# Editing a minibinder against phosphoribosyl-AMP cyclohydrolase

A tyrosine on a strand marks this site on phosphoribosyl-AMP cyclohydrolase, a histidine biosynthesis enzyme from Betaproteobacteria. Both helices of the 72-residue starting minibinder lean against its ring. Every structure and binding outcome here is computed, and none is measured.

Target sequence: MYKNDKNQQEWLNEIKFDENGLIQVIIQDINSKILLMSAWMNIETLQESLNTGYTVYWSRSRKQIWHKGYLSGNFQIIREIRLDCDGDVILMQVEQINSISCHTGRNSCFFRKLVQKNNNEFIWDIVDNVIKDPKLIYSSKDKNE

Starting binder: MFKLETNEKGRRRQRRLLRFFRERLRFFKKKKEEAEKKKNGDEDEKLIKVYEEVIAALRYVIEHQKEILKNN

Backbone model:
């Protein structure tokens, strides 16, 4: 029996979705504490994430639900959810299956480091290894990939 | 575990997810078997290892789903 129906509604009201109904979500590995990726959710994918226990995102470029890991097996099991002080960013601490969060085959999508070579030259240097060749991860021509 | 849905709805969703994971497991087992029959050197061995890792991940989340359904 749910005595908490209004309480569940009230906690959702504390989340400040932007003008497009989206909230940014930052993903951190629960064990290593490494920031893995960021993505976007709307209220439906947030609720789906809570209901399934796996992260479900909204793809802005494809304008559709994005079920993380369904093609690659690189699921993200939600272990903890936090809301930032302004209520407009969510932190999800996850168990990253296979330790690969990025479609490039890396642990983290934050693998390019800004390096200043001199006063007038900056580069984005690649500083993290590919753990698994993404061509091998997505080698099937299956439409579900 | 968070519960935003009625127990009946939530259980149906978890059963559907478990069924989906089992279907994906069968798919990757078949892909692995096909790759093993065609094995030609190091590239095919690397592909087989990738399938093995996806299979292991699916077995892990299947057990996770079974525990969720057992406790609900």
């Amino acid at each position: 029996m749910y005595k908490n129906d209004k309480n569940q509604q009230e906690w959702l009201n504390e989340i400040k979705f932007d003008e497009n109904g989206l909230i940014q979500v930052i993903i951190q590995d629960i064990n290593s504490k490494i920031l893995l990726m960021s993505a976007w959710m709307n209220i439906e994918t947030l609720q789906e994430s809570l209901n399934t226990g796996y992260t479900v995102y909204w793809s802005r470029s494809r304008k559709q639900i994005w079920h993380k890991g369904y093609l690659s097996g690189n699921f993200q099991i939600i272990r903890e959810i936090r809301l930032d002080c302004d209520g407009d960013v969510i932190l999800m601490q996850v168990e990253q299956i296979n330790s690969i969060s990025c479609h490039t085959g890396r642990n983290s999508c934050f693998f390019r480091k800004l390096v200043q070579k001199n006063n007038n030259e900056f580069i984005w240097d690649i500083v993290d290894n590919v753990i698994k060749d993404p061509k091998l991860i997505y080698s099937s021509k299956d439409k579900n990939e | 575990m968070f519960k935003l849905e009625t127990n009946e709805k939530g259980r149906r969703r978890q059963r559907r997810l478990l069924r989906f994971f089992r279907e994906r497991l069968r798919f990757f087992k078949k892909k692995k078997e096909e790759a093993e029959k065609k094995k030609n050197g190091d590239e095919d061995e690397k592909l087989i290892k990738v399938y093995e890792e996806v299979i292991a991940a699916l077995r892990y989340v299947i057990e996770h789903q079974k525990e969720i359904l057992k406790n609900n």

That tyrosine is the target's Tyr54. Each round edits the running best, which begins as the starting binder.

## Round 1: R13Y

Is R13Y a predicted improvement over the running best?

Result: No, it is on par and is not kept. In the binder's first helix, Arg13 forms a salt bridge with target Glu48 and rests against Asn51. Tyrosine keeps only the Asn51 contact. Binder Glu5 loses its hydrogen bond to Asn51, while binder Phe2 gains contacts with target Ile78 and Arg79, so losses and gains may cancel.

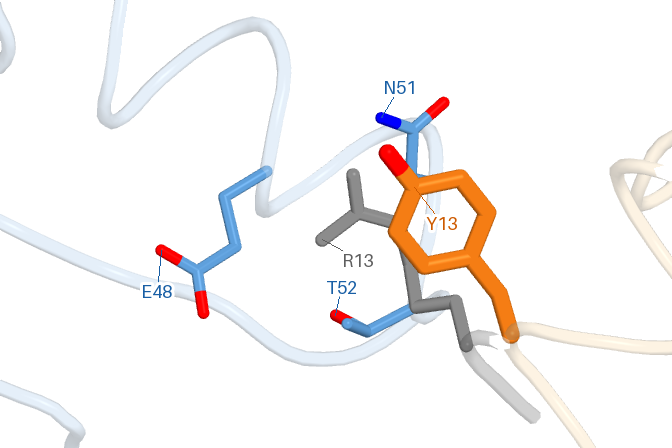
R13Y near Glu48, Asn51 and Thr52, with the old side chain gray, the new one orange and target residues blue. These views use one predicted model apiece and draw its polar contacts as dashes; only those that persist from model to model count as bonds in the text.

## Round 2: A57G

Could you check whether A57G is expected to make a better binder?

Result: Yes, it is the better binder in the prediction and is kept. Ala57, in the second helix, only grazes target Gly73, Ile97 and Asn98. Glycine grazes these and Phe75 too. Removing the methyl group may let the helix settle closer, although binder Glu53 loses its salt bridge to target Lys132.

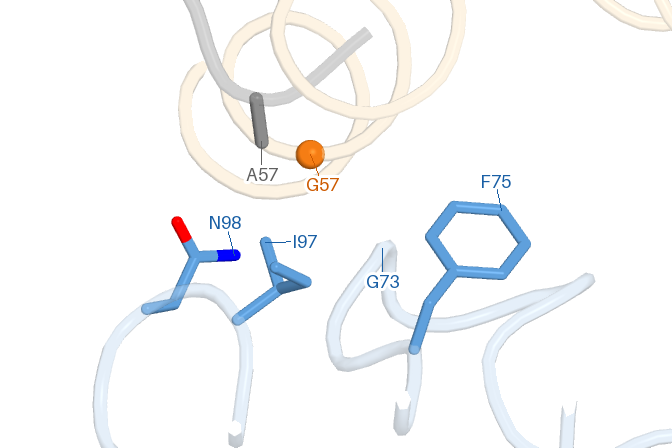
A57G beside target Gly73, Phe75, Ile97 and Asn98.

## Round 3: E5P

How does E5P change predicted binding?

Result: It boosts it and is carried forward. Glu5, in the binder's opening loop, lies against target Asn51, whereas proline just brushes Leu50. Binder Phe2 gains contact with target Ile78, and binder Leu4 with Thr52. Proline restricts the backbone and may hold these neighbours in position.

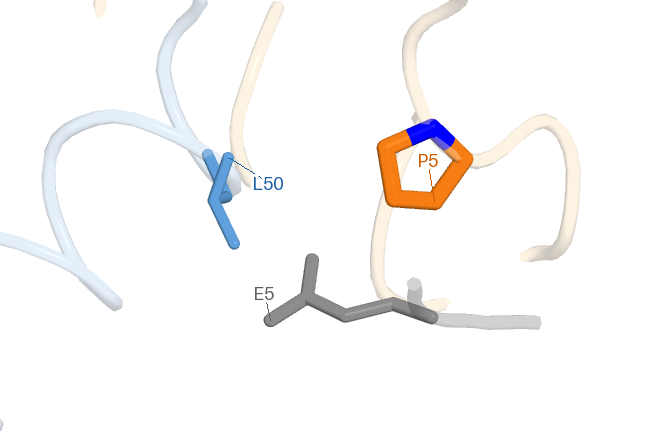
E5P near target Leu50, with the old binder laid onto the new pose.

## Round 4: Q14H

Where does Q14H land relative to the running best?

Result: Far below it in predicted binding, so it is dropped. Gln14, in the first helix, hydrogen-bonds to the backbone of target Asn51. Histidine rests against Thr52 instead. Around target Tyr54, binder His64 gains a hydrogen bond and binder Gln65 loses its packing. These rearrangements may contribute, but do not clearly explain so large a fall.

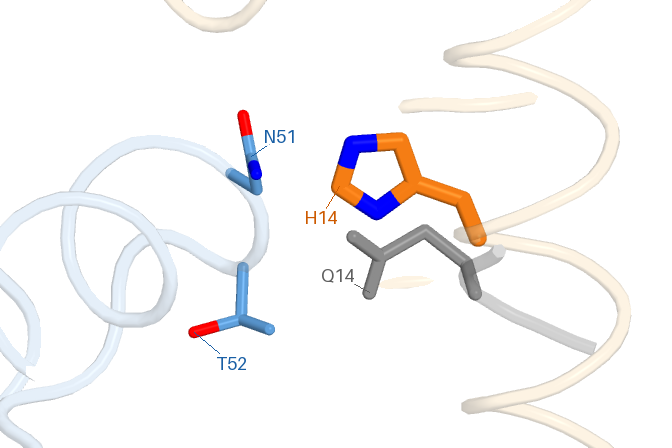
Q14H beside target Asn51 and Thr52.

## Round 5: G57R and Q65M

With G57R and Q65M, would the binder be expected to hold the target more firmly?

Result: No, far less firmly, and both are dropped. No reliable pose emerges, so the new contacts are unknown. Arginine may crowd the spot where Gly57 approaches target Gly73 and Phe75. Methionine cannot reproduce the hydrogen bond from Gln65, further along the second helix, to target Tyr54. Either edit could be responsible.

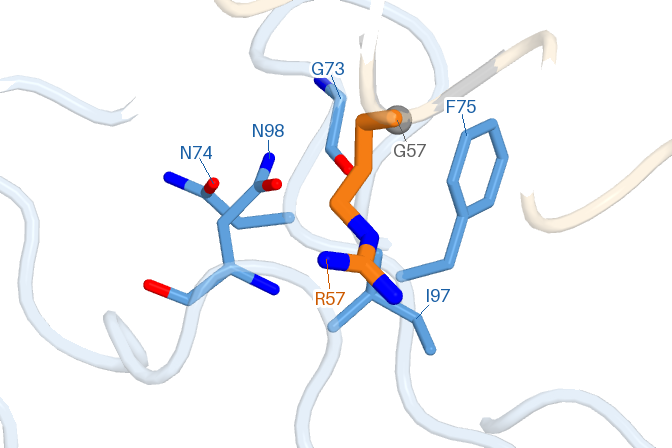
G57R near target Gly73, Phe75, Ile97 and Asn98, with the variant laid onto the earlier pose.

## Round 6: L17F

Is predicted complex formation favoured or disfavoured by L17F?

Result: Strongly disfavoured, so leucine stays. Leu17, in the first helix, nestles against target Thr52 and Tyr54. With phenylalanine, the binder cannot be placed with confidence. A larger, rigid ring may not fit a space that suits branched leucine.

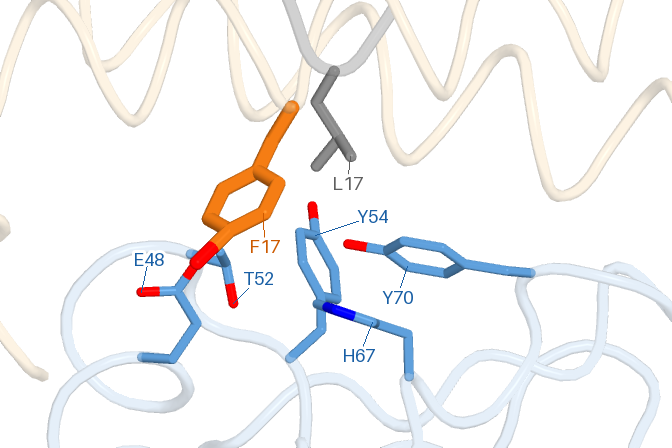
L17F near target Thr52, Tyr54 and Tyr70.

## Round 7: Y60K

Does Y60K improve on the running best in the prediction?

Result: No, it is a large step backward and is discarded. Tyr60, in the second helix, covers target Ile77, Glu95 and Ile97 and hydrogen-bonds to Glu95. Lysine retains only Ile97 and forms no salt bridge with the glutamate. The patch seems to suit a broad ring with a polar tip.

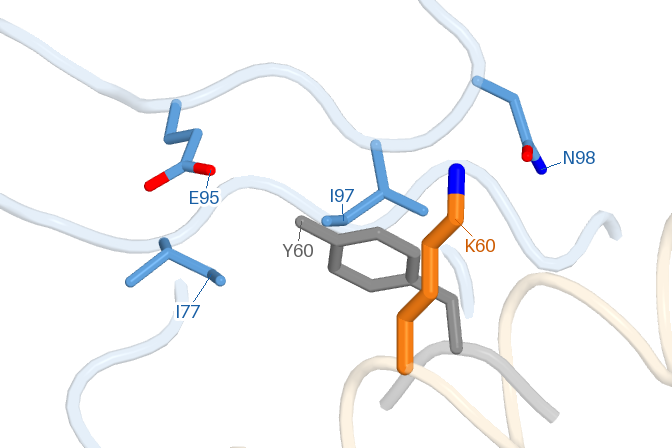
Y60K beside target Ile77, Glu95 and Ile97.

## Round 8: F2Y and L4V

Is the version with F2Y and L4V predicted to be a better binder?

Result: Yes, and both loop edits are kept. Like Phe2, Tyr2 lies against target Leu50, Ile78 and Ile81 and pairs its backbone with Arg79. It also adds a hydrogen bond to the Leu50 backbone. The smaller Val4 trades leucine's packing against target Thr52 for glancing contacts from Leu50 to Gly53. The added hydroxyl is a plausible cause, but neither edit is tested alone.

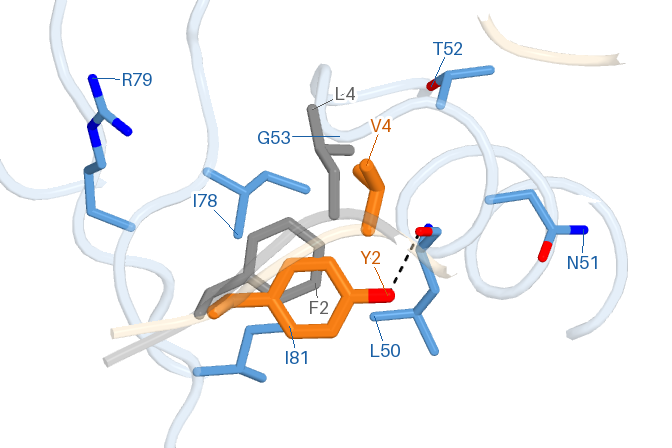
F2Y and L4V near target Leu50, Thr52, Ile78, Arg79 and Ile81.

## Round 9: E45Q

What does E45Q do to predicted binding?

Result: It leaves binding about as is and is not kept. Neither glutamate nor glutamine at this second-helix position makes lasting contact with the target, which probably explains why the charge matters little.

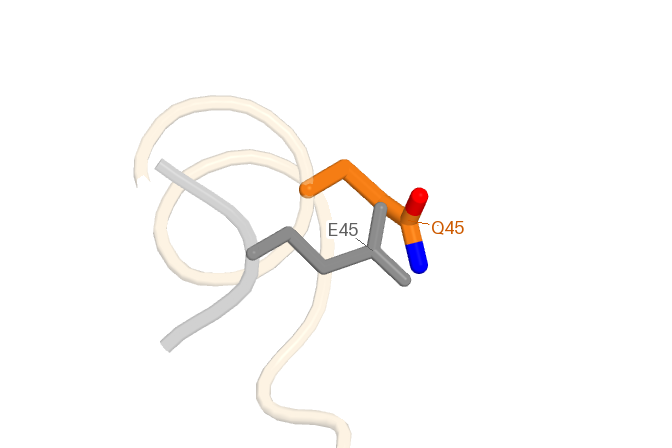
E45Q, with no target residue close enough to be drawn.

## Round 10: V54Y and G57D

Where does the variant with V54Y and G57D land?

Result: Far below the running best in predicted binding, and both are dropped. Binder Val54 rests against target Ser72, with Gly57 a helical turn away near Gly73. The variant yields no trustworthy pose. Added bulk at either position, or a buried charge at 57, could keep the helix off this target loop.

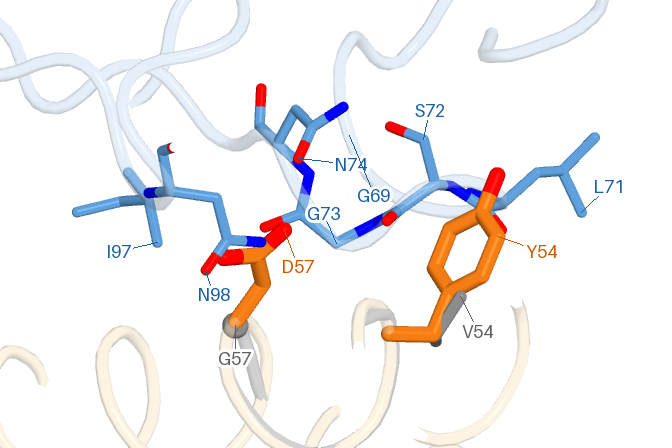
V54Y and G57D near target Ser72, Gly73 and Asn98, with the variant laid onto the earlier pose.

## Round 11: Q65E

Would Q65E give a firmer modelled hold on the target?

Result: No, a much weaker one, so glutamine stays. Glutamate still touches and hydrogen-bonds to target Tyr54. Elsewhere, binder Tyr2 exchanges its bonds to the target's Leu50 and Arg79 backbones for one to Ile81, and binder Gln14 releases Asn51. A negative charge may be costly here, though the local contacts do not explain the drop.

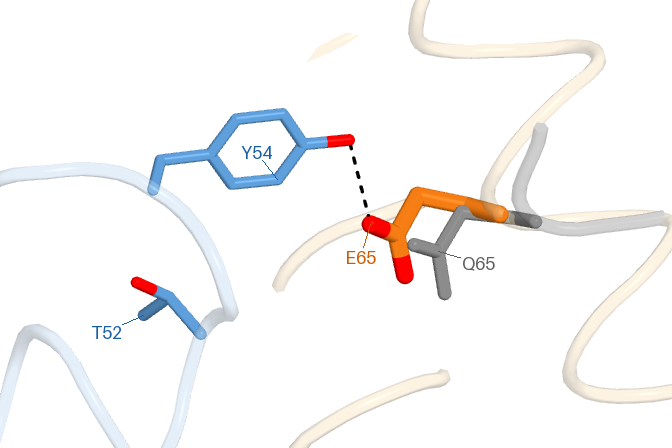
Q65E beside target Thr52 and Tyr54.

## Round 12: E45Q and K49A

Do E45Q and K49A favour or disfavour the predicted complex?

Result: Neither; formation is about unchanged, and they are not kept. These second-helix positions have no persistent target contact before or after, so removing their charges seems to matter little.

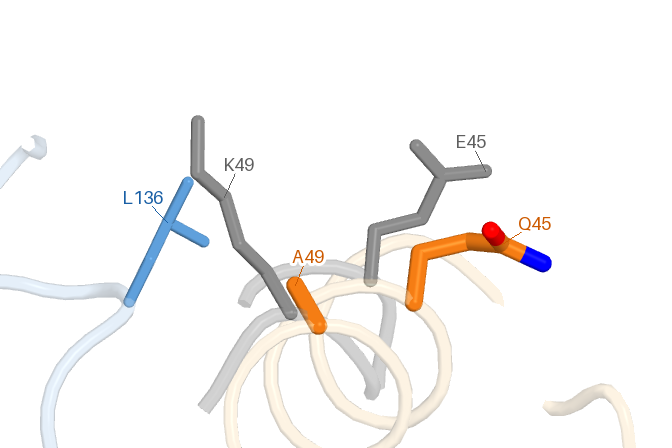
K49A and E45Q, with target Leu136 nearby.

## Round 13: F20L and E53N

Are F20L and E53N together a predicted improvement?

Result: Yes, an improvement, and both are carried forward. In the first helix, Leu20 keeps phenylalanine's contact with target Tyr70, and binder Arg24 gains a hydrogen bond to that residue's backbone. In the second, Glu53 offers only a backbone hydrogen bond to target Asn98. Asn53 keeps it and adds bonds to Asn74, Asn98 and the Ser72 backbone. An amide, which both donates and accepts hydrogen bonds, suits these polar loops, but this round cannot divide the credit.

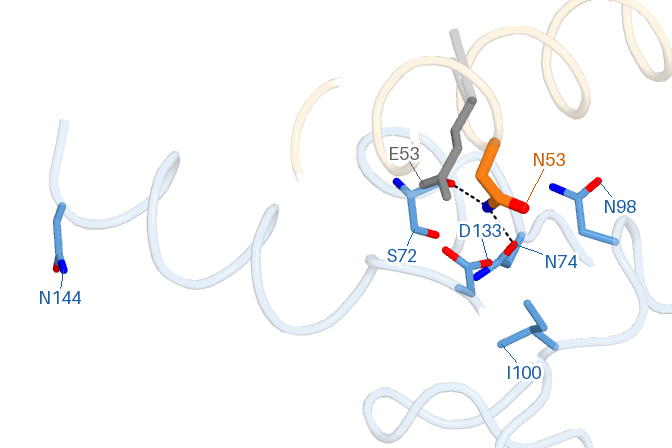
E53N among target Ser72, Asn74 and Asn98.

## Round 14: E52K

Does E52K make a better binder in the prediction?

Result: No, the two are on par, and glutamate stays. This second-helix position makes no steady contact with either side chain, which probably explains why charge reversal is tolerated.

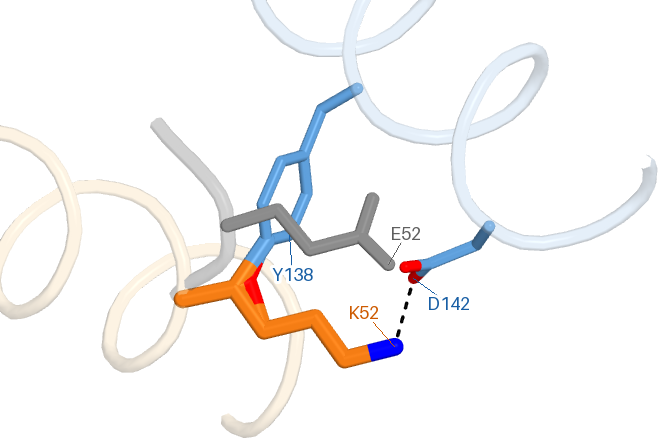
E52K near target Tyr138 and Asp142.

## Round 15: R24K and V54A

How do R24K and V54A change predicted binding?

Result: They leave it much as is and are not kept. Lys24 still touches target Tyr70 but loses arginine's hydrogen bond to its backbone. Binder Ala54 replaces valine's packing against target Ser72 with a bond between the backbones. Binder Phe28 gains contact with target Leu71, while binder Asn53 loses its side-chain bond to Asn98. The exchanges may balance.

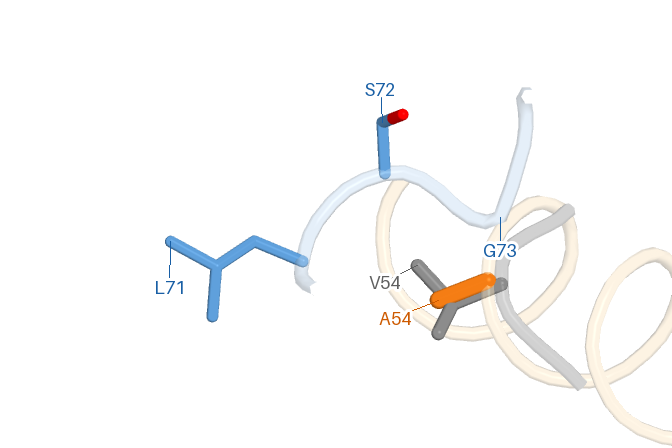
V54A beside target Leu71, Ser72 and Gly73.

## Round 16: Q14H

Where does Q14H land against the present running best?

Result: On par in predicted binding, so glutamine stays. Histidine again loses the bond to the target's Asn51 backbone, now only skimming Asn51 and Thr52. Binder Pro5 gains contact with Asn51. At target Tyr54, binder His64 gains a hydrogen bond while Leu17 and Gln65 lose packing. The edit cost far more in round 4, so contacts acquired since may cushion it.

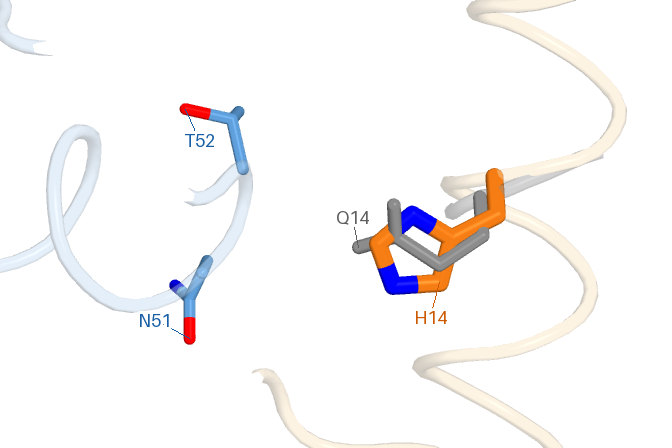
Q14H near target Asn51 and Thr52.

## Round 17: N53D

With N53D, would the binder be expected to grip more firmly?

Result: No, less firmly, and asparagine stays. Aspartate keeps only the backbone hydrogen bond to target Asn98, losing the side-chain bonds to Ser72, Asn74 and Asn98. It has nearly the same shape but no donor group. Glutamate made only that backbone bond too, suggesting that the neutral amide matters.

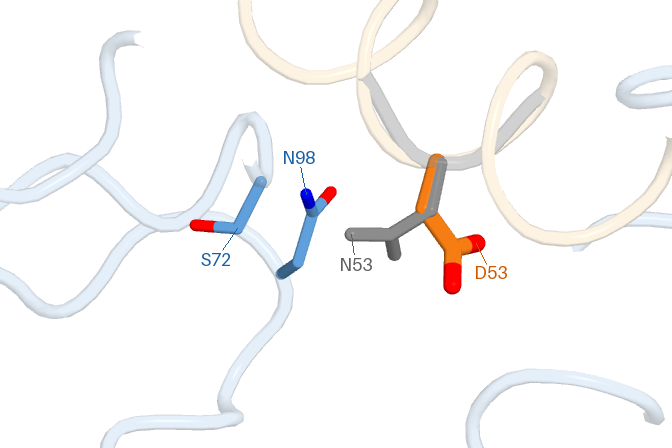
N53D near target Ser72 and Asn98, with the old binder laid onto the new pose.

## Round 18: E45Q and Q65E

Is the modelled complex favoured or disfavoured by E45Q with Q65E?

Result: Strongly disfavoured, and both are dropped. Gln45 remains out of contact and Glu65 retains its contacts with target Tyr54, but the pose shifts. Binder Tyr2 rearranges as in round 11, and binder Met1 leaves target Arg79. Q65E is the likely cause, since it was harmful alone and E45Q was neutral.

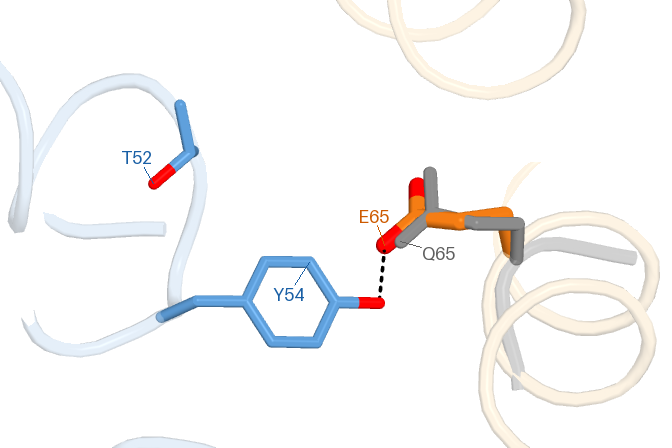
Q65E next to target Thr52 and Tyr54.

## The overall best

The design from round 13 is best, carrying F2Y, L4V, E5P, F20L, E53N and A57G. It is predicted to bind far better than the start, with a confidently modelled interface.

Final binder: MYKVPTNEKGRRRQRRLLRLFRERLRFFKKKKEEAEKKKNGDEDEKLIKVYENVIAGLRYVIEHQKEILKNN

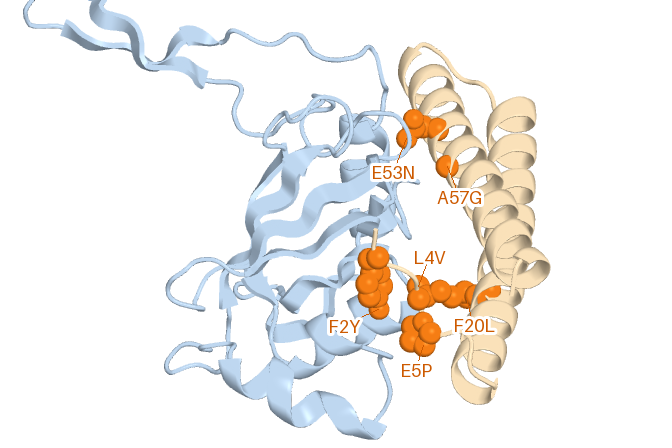
The final complex, with the target pale blue, the binder pale orange and side chains that differ from the start as orange spheres.

## What this target wants

The predictions favour a largely nonpolar cover over target Tyr54 and Phe75, supplied by binder Leu17, Phe21, Leu58 and Val61, of which only Leu17 was varied. Beside it, they favour tyrosine at binder position 60, spanning target Ile77, Glu95 and Ile97, and neutral glutamine at 65 against Tyr54.

Along the target's Ser72 loop, they favour glycine at binder position 57 and asparagine at 53. In the binder's opening loop, they favour proline at 5 and the pairing of Tyr2 with Val4, the tyrosine lying against target Leu50, Ile78 and Ile81. Glutamine is the safer choice at 14.

They argue against phenylalanine at binder position 17, lysine at 60 and acidic side chains at 53 or 65. Bulk at 54 and 57 is suspect, though tested only in paired edits. The charge changes tried at 45, 49 and 52 make little predicted difference.